Engineer: An aspartate flanked by two glutamates stands out in this site on a UPF0175 family protein. The binder is an antibody Fv, numbered sequentially along each chain.

Target: MRTIDVPSDVYDSIPVPEDEREDVLRRELAVSLYREGMLSFGTARELADLSRKEFHQLLGDRNVERHYTTEELADDLEYGQR

Starting binder: VH: QVQLQESGPGLVKPSETLSLTCTVSGFFVGDAYNHWVRQAPGKGLEWLGVITKDGKTYYNTPFTSRLTISVDTSKNQFSLKLSSVTAADTAVYYCARRDKGGSYHWGQGTLVTVSS VL: EIVLTQSPDFQSVTPKEKVTITCRASQSIIDLLHWYQQKPDQSPKLLIKHAFILESGIPSRFSGSGSGTDFTLTINSLEAEDAATYYCQQRFSYPYTFGQGTKLEIK

Predicted structure:
Amino acid sequence: MRTIDVPSDVYDSIPVPEDEREDVLRRELAVSLYREGMLSFGTARELADLSRKEFHQLLGDRNVERHYTTEELADDLEYGQR
Amino acid sequence: QVQLQESGPGLVKPSETLSLTCTVSGFFVGDAYNHWVRQAPGKGLEWLGVITKDGKTYYNTPFTSRLTISVDTSKNQFSLKLSSVTAADTAVYYCARRDKGGSYHWGQGTLVTVSS
Amino acid sequence: EIVLTQSPDFQSVTPKEKVTITCRASQSIIDLLHWYQQKPDQSPKLLIKHAFILESGIPSRFSGSGSGTDFTLTINSLEAEDAATYYCQQRFSYPYTFGQGTKLEIK
Repeated sequence: MRTIDVPSDVYDSIPVPEDEREDVLRRELAVSLYREGMLSFGTARELADLSRKEFHQLLGDRNVERHYTTEELADDLEYGQR
Repeated sequence: QVQLQESGPGLVKPSETLSLTCTVSGFFVGDAYNHWVRQAPGKGLEWLGVITKDGKTYYNTPFTSRLTISVDTSKNQFSLKLSSVTAADTAVYYCARRDKGGSYHWGQGTLVTVSS
Repeated sequence: EIVLTQSPDFQSVTPKEKVTITCRASQSIIDLLHWYQQKPDQSPKLLIKHAFILESGIPSRFSGSGSGTDFTLTINSLEAEDAATYYCQQRFSYPYTFGQGTKLEIK
């Protein structure tokens, strides 16, 4: 498990109640990194701590299309390396 | 397994202070955000407030002058005090805590009646 | 303060039917909307967290959707045990607030 340090005054300024803040940050980060093509669907889903179905729904709710090319490349690499 | 149990007087006279205690078992009371919610008979749920892990309190606006939420870590309890009660404060009072997964664990509720 | 308005207030439904309950927030709450079921003389029971995540142990006939201001709780193929009052709750900002409730009865 890896962590990042956030300055306390910055963290305390985030306009989400303290008991919801970590979960919100994790999910928004996952969506953002997936949208930018920096994480695959599977890796972003793991970061958000969601099931495959739940993450697909989250992406739909955020108007983020699934990246066929990323999944196709992962599948092709797995197949080609057999 | 987390369990929460409300306790306190079921009858309180108008103008007095309503005092309830929530006893937490299965986890340390100081490791969670601890909430109070109430429900008047036949009415909906009303969030009263929360005490944070570091002892800060946030109260619903109508209660800011009358409500005190506190924690007693030695007894693994948190408490509610509502001063200057009227009949409008008659309700079932629930304690609740948030777990790490975002689920809430609720007590069984205790009815408090405000009457002469 | 964020106001949550549920619709309908009351619905009488036949078993096996699909039931839809809506919750509208007075401002965006992103997906910090939670659904509860409450049966008479019981504490509220969490059904759906974060708009669409089914709580462990809740039957798959329950689902949630929505983001921003408009949210939906769906019961696919209603069962008799689903007769209850349903509440939405926002956890986007203090004070946390609940919708006024939707009572479902079985015909």

Analyst: That is target D19, between E18 and E20. The structures here are computed, so every effect on binding is a prediction, not a measurement.

Engineer: Each step builds on the best design so far, the incumbent. What about heavy-chain Y33L and Y58L with light-chain F52H?

Analyst: Heavy-chain Y33 rests against target E18 and D19, heavy-chain Y58 grazes E18, and light-chain F52 covers target Q57 and L58. Predicted binding is about the same, so the start stays. Heavy-chain L33 keeps both contacts, heavy-chain L58 has no steady partner, and the histidine hydrogen-bonds to target D61, perhaps offsetting lost packing.

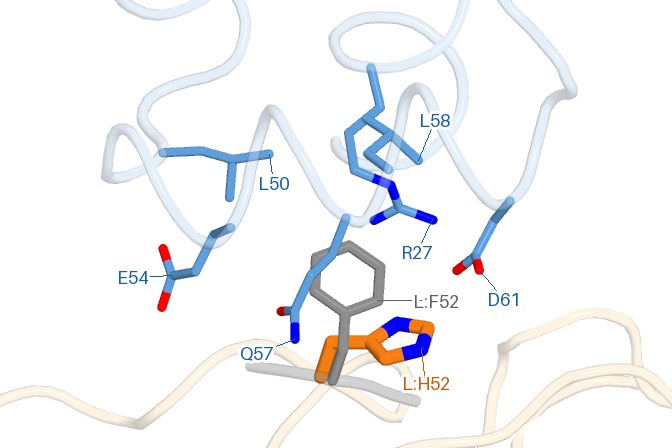
Light-chain F52H near target Q57, L58 and D61, with the old side chain gray, the new one orange and target residues blue. Throughout, dashed lines are the polar contacts of just the one model drawn; the discussion ignores those that don't recur across predictions.

Engineer: And light-chain F52W with R91F?

Analyst: Light-chain F52 lies against target Q57 and L58, while light-chain R91 forms a salt bridge with target E20. The predicted effect is negative. No reliable pose emerges; losing the charge pair or adding bulk could be responsible.

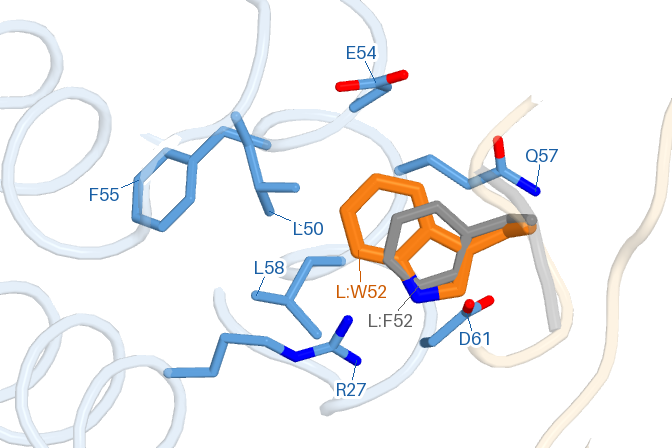
Light-chain F52W, overlaid on the earlier design's pose, near target Q57 and L58.

Engineer: What does light-chain F92Y do alone?

Analyst: The phenylalanine skims target P15, V16 and P17. Predicted binding hardly moves. Tyrosine skims the same loop, its hydroxyl apparently adding little.

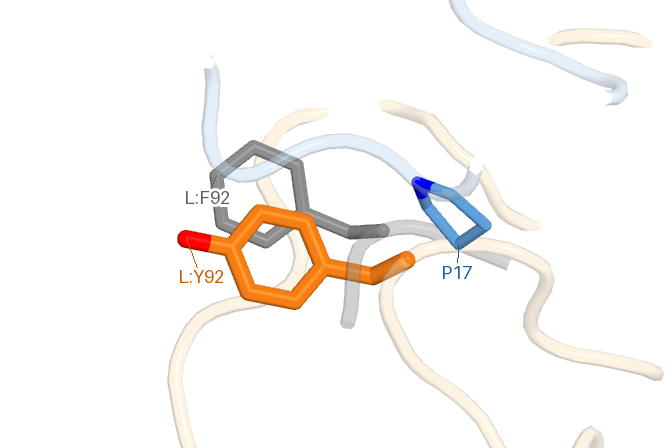
Light-chain F92Y beside target P17.

Engineer: How about heavy-chain K100L with light-chain H50Y?

Analyst: The lysine just reaches target D23, and the histidine leans on target R27. The predicted effect is neutral. Leucine meets target E22, R26 and D49, while tyrosine keeps R27 and hydrogen-bonds to target E20. The added contacts leave the flat result unexplained.

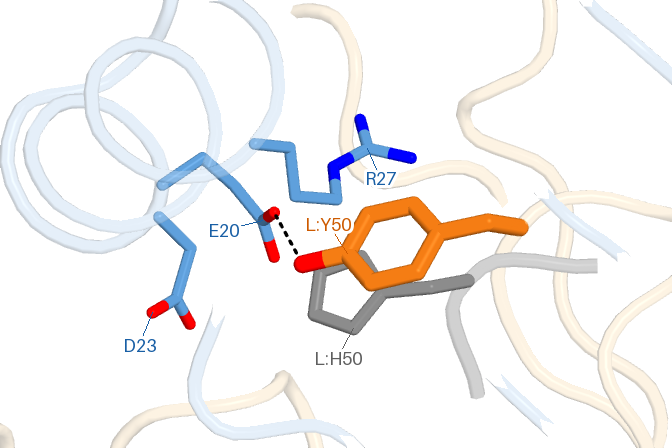
Light-chain H50Y with target E20, D23 and R27.

Engineer: Suppose the light chain takes D31R, Y94D and Y96F.

Analyst: The aspartate pairs with target R27 and R62, and both tyrosines touch target P17 and hydrogen-bond to D19. Predicted binding is weaker. The pose is uncertain, but repulsion is plausible: arginine would face arginines, and the new aspartate would face target D19.

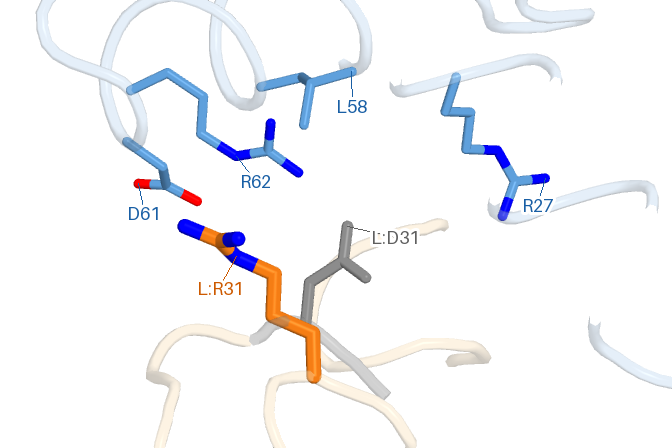
Light-chain D31R near target R27 and R62.

Engineer: What about light-chain D31S with heavy-chain K100N?

Analyst: The aspartate bridges to target R27 and R62, and the lysine brushes target D23. Predicted binding holds level. Serine loses both bridges, and asparagine still brushes D23. New links, including a salt bridge from light-chain R91 to target D19, may compensate.

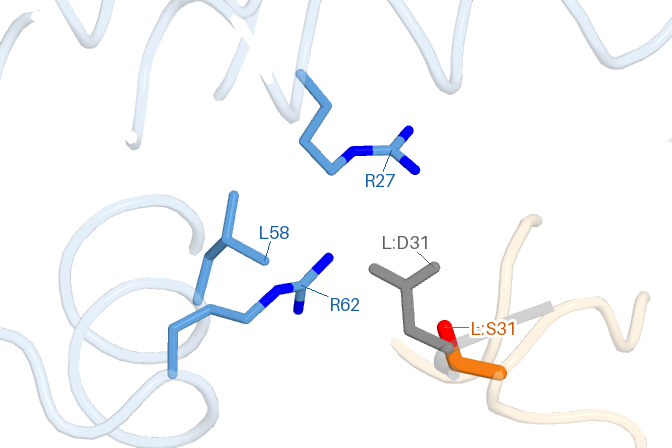
Light-chain D31S near target R27, L58 and R62.

Engineer: The start is still the incumbent. What does heavy-chain R98K do?

Analyst: This CDR-H3 arginine hydrogen-bonds to the backbone of target D19 and forms salt bridges with E20 and D23. Predicted binding is stronger, making this the incumbent. Lysine keeps those bonds with less packing. Heavy-chain Y104 and light-chain H50 gain hydrogen bonds to target E20, and light-chain R91 pairs with target D19. A slimmer cation may let its neighbors reach the acids.

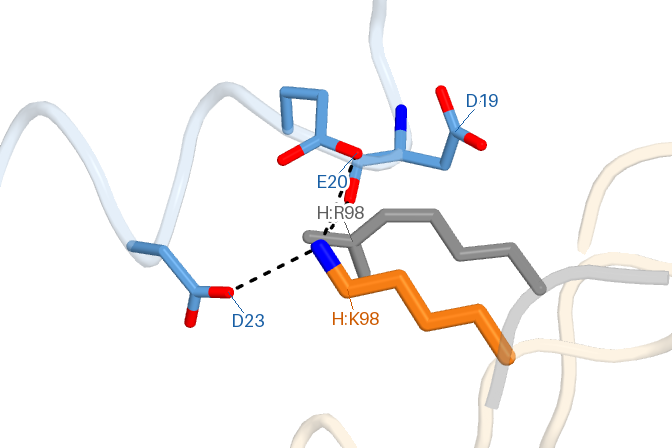
Heavy-chain R98K with target D19, E20 and D23.

Engineer: And light-chain L32V with Y94W?

Analyst: The leucine touches target V24; the tyrosine sits on target P17 and bonds to D19. Predicted binding is essentially unchanged. The pose shifts, with valine against target E20 and tryptophan keeping only P17. Gains and losses elsewhere may cancel.

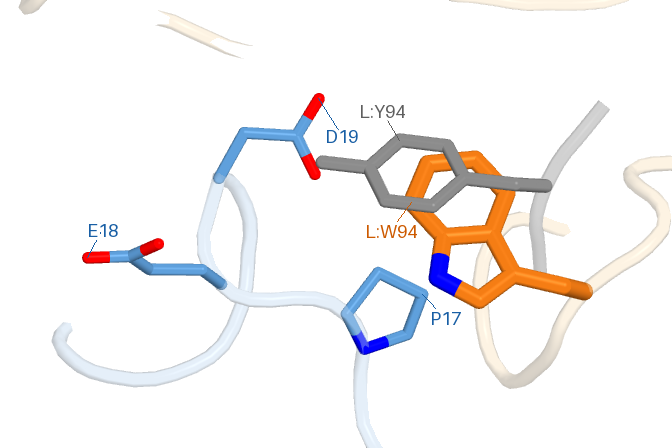
Light-chain Y94W beside target P17, E18 and D19.

Engineer: What happens with light-chain F52L alone?

Analyst: In this incumbent the ring lies across target E54, Q57 and L58. The swap makes predicted binding weaker. Leucine touches target D61 instead, and light-chain I53 loses target L50, suggesting a poorer fit along that helix in this setting.

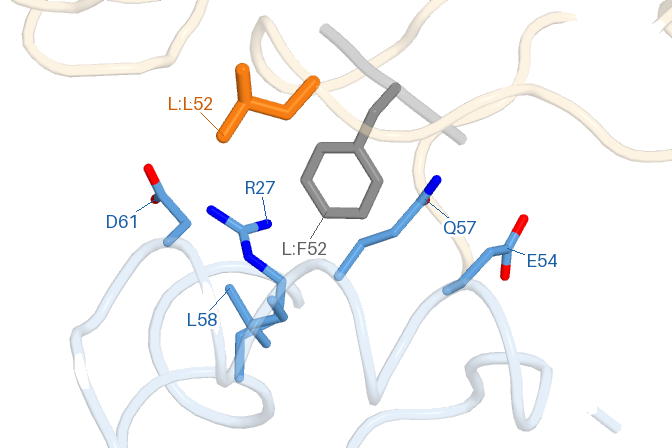
Light-chain F52L near target E54, Q57, L58 and D61.

Engineer: How does heavy-chain Y33R fare with light-chain S93T?

Analyst: The tyrosine contacts target E18 and D19, while the serine scarcely reaches target P17. Predicted binding is much weaker. There is no dependable pose to explain why, but nearby acids evidently do not guarantee a benefit from adding arginine.

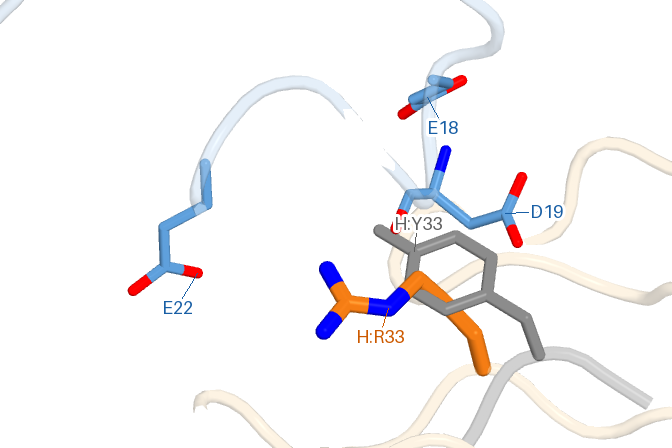
Heavy-chain Y33R near target E18, D19 and E22.

Engineer: Take heavy-chain H35W and Y58H with light-chain Y94L.

Analyst: Heavy-chain H35 and light-chain Y94 hydrogen-bond to target D19, the latter also covering P17, and heavy-chain Y58 grazes target E18. The predicted effect is neutral. Neither new heavy-chain residue holds a contact, and leucine only brushes P17, so those hydrogen bonds seem dispensable.

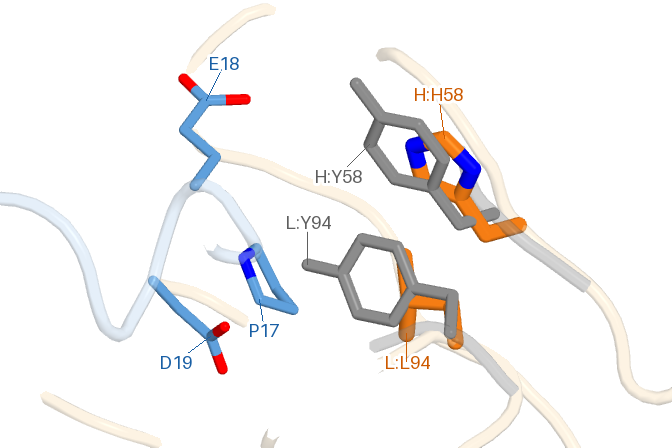
Light-chain Y94L and heavy-chain Y58H around target P17, E18 and D19.

Engineer: What about heavy-chain K53P with light-chain Y96L?

Analyst: The lysine, in CDR-H2, has no steady partner. The tyrosine, in CDR-L3, presses on target P17 and D19 and hydrogen-bonds to the latter. Predicted binding is much stronger, and both swaps join the incumbent. Neither new residue holds a target contact. However, heavy-chain K98 gains a salt bridge to target D19 as heavy-chain H35 lets go, and light-chain L32 reaches target V16 and E20. Removing the ring may let the acidic stretch settle differently, or proline may stiffen its loop; the step cannot separate them.

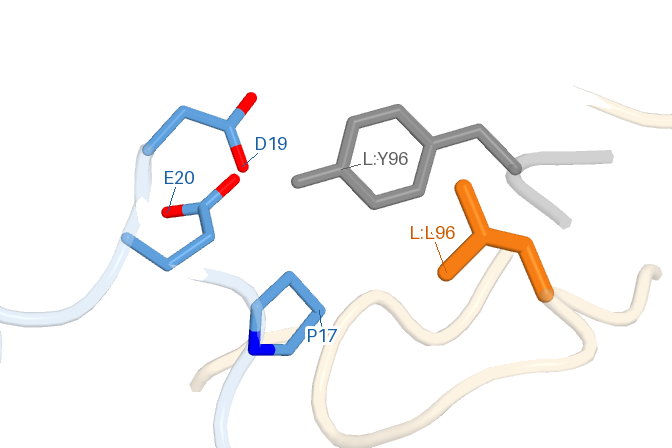
Light-chain Y96L near target P17, D19 and E20.

Engineer: And heavy-chain K98H with light-chain H50P?

Analyst: The lysine now bridges to target D19 and E20, and the histidine hydrogen-bonds to target E20 and R27. The predicted effect is negative. Heavy-chain H98 offers just a hydrogen bond to target D19, and proline makes only glancing contact. Histidine is mostly uncharged and proline cannot donate a hydrogen bond, so either may serve these acids poorly.

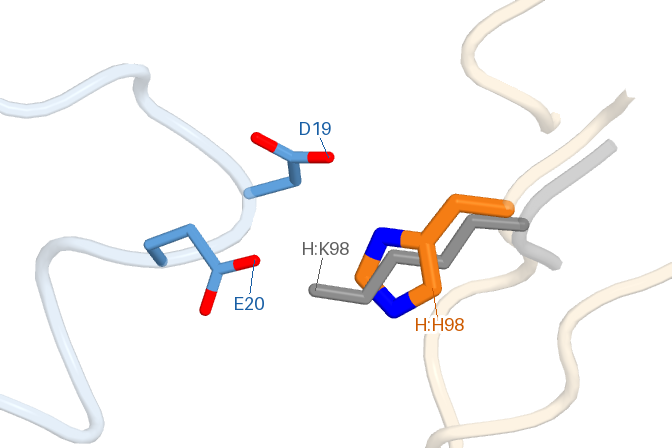
Heavy-chain K98H beside target D19 and E20.

Engineer: What comes of heavy-chain Y33T with light-chain I53L and F92L?

Analyst: In that order, the old residues touch target D19, target L50 and E54, and target V16. Predicted binding is far weaker. Threonine keeps D19 and adds a hydrogen bond, light-chain L53 keeps both partners, and light-chain L92 only skims the target loop. Lost packing on V16 may contribute, but the contacts do not explain so large a drop.

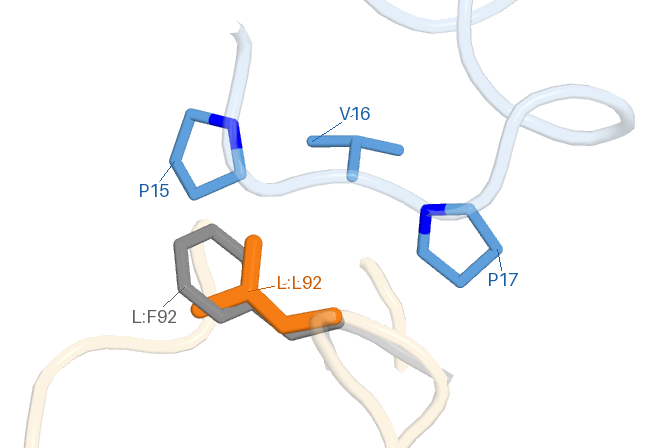
Light-chain F92L beside target P15, V16 and P17.

Engineer: How about light-chain Y94R alone?

Analyst: Here the tyrosine rests only on target P17. Predicted binding stays about level, so the incumbent stands. Arginine keeps P17 and adds a salt bridge to target E18, which may only repay the cost of shedding water.

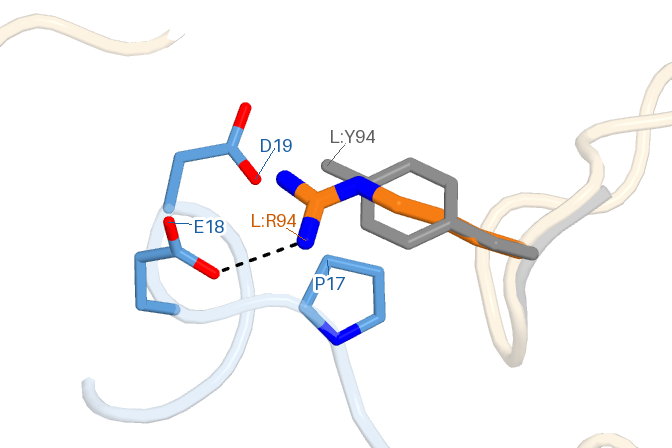
Light-chain Y94R with target P17, E18 and D19.

Engineer: And heavy-chain D99E and Y104P with light-chain F52L?

Analyst: The aspartate has no stable contact, the tyrosine grazes target E20, and the phenylalanine spans target L50, E54, Q57 and L58. The predicted effect is positive, and all three swaps are kept. Leucine retains E54, Q57 and L58. Neither new heavy-chain residue engages the target, but heavy-chain K100 gains a salt bridge to target E22, and heavy-chain Y33 a hydrogen bond to target E18. Since light-chain F52L alone weakens predicted binding in an earlier incumbent, a reshaped CDR-H3 or the changed background may account for the difference.

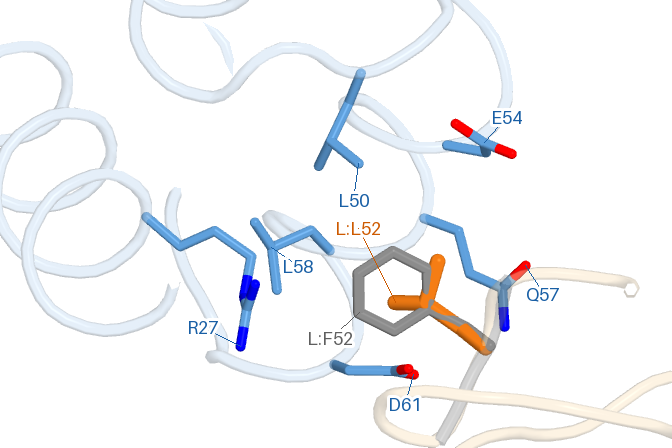
Light-chain F52L near target L50, E54, Q57 and L58.

Engineer: Which design leads overall?

Analyst: The one carrying heavy-chain K53P, R98K, D99E and Y104P with light-chain F52L and Y96L. Its predicted binding is much stronger than the start's, and its interface is modeled with confidence.

Final binder: VH: QVQLQESGPGLVKPSETLSLTCTVSGFFVGDAYNHWVRQAPGKGLEWLGVITPDGKTYYNTPFTSRLTISVDTSKNQFSLKLSSVTAADTAVYYCARKEKGGSPHWGQGTLVTVSS VL: EIVLTQSPDFQSVTPKEKVTITCRASQSIIDLLHWYQQKPDQSPKLLIKHALILESGIPSRFSGSGSGTDFTLTINSLEAEDAATYYCQQRFSYPLTFGQGTKLEIK

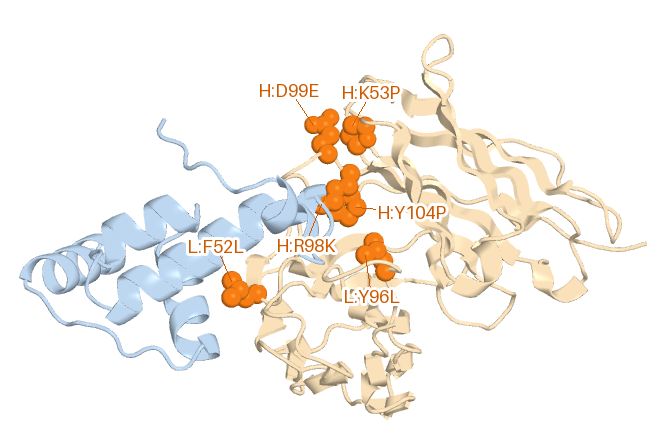
The whole final complex, with the target pale blue, the binder pale orange and side chains that differ from the start as orange spheres.

Engineer: So what does this target want from a binder?

Analyst: The predictions favor well-placed positive charge against target D19 and E20: lysine at heavy-chain 98, the only swap beneficial in isolation, and arginine at light-chain 91. A hydrogen-bonding side chain at light-chain 50 supports them, and heavy-chain K100 pairs with target E22.

Around those charges, they favor packing: heavy-chain Y33 on target D19, light-chain L32 and an aromatic at light-chain 92 by target V16, and hydrophobic residues at light-chain 52 and 53 along target L50 to L58. Leucine at light-chain 96 is favored together with proline at heavy-chain 53, while light-chain 94 accepts varied side chains.

They disfavor removing the central cations, placing arginine at heavy-chain 33 or light-chain 31, and shrinking heavy-chain 33 and light-chain 92 together, though each warning comes from combined swaps. Extra contacts alone do not ensure stronger predicted binding.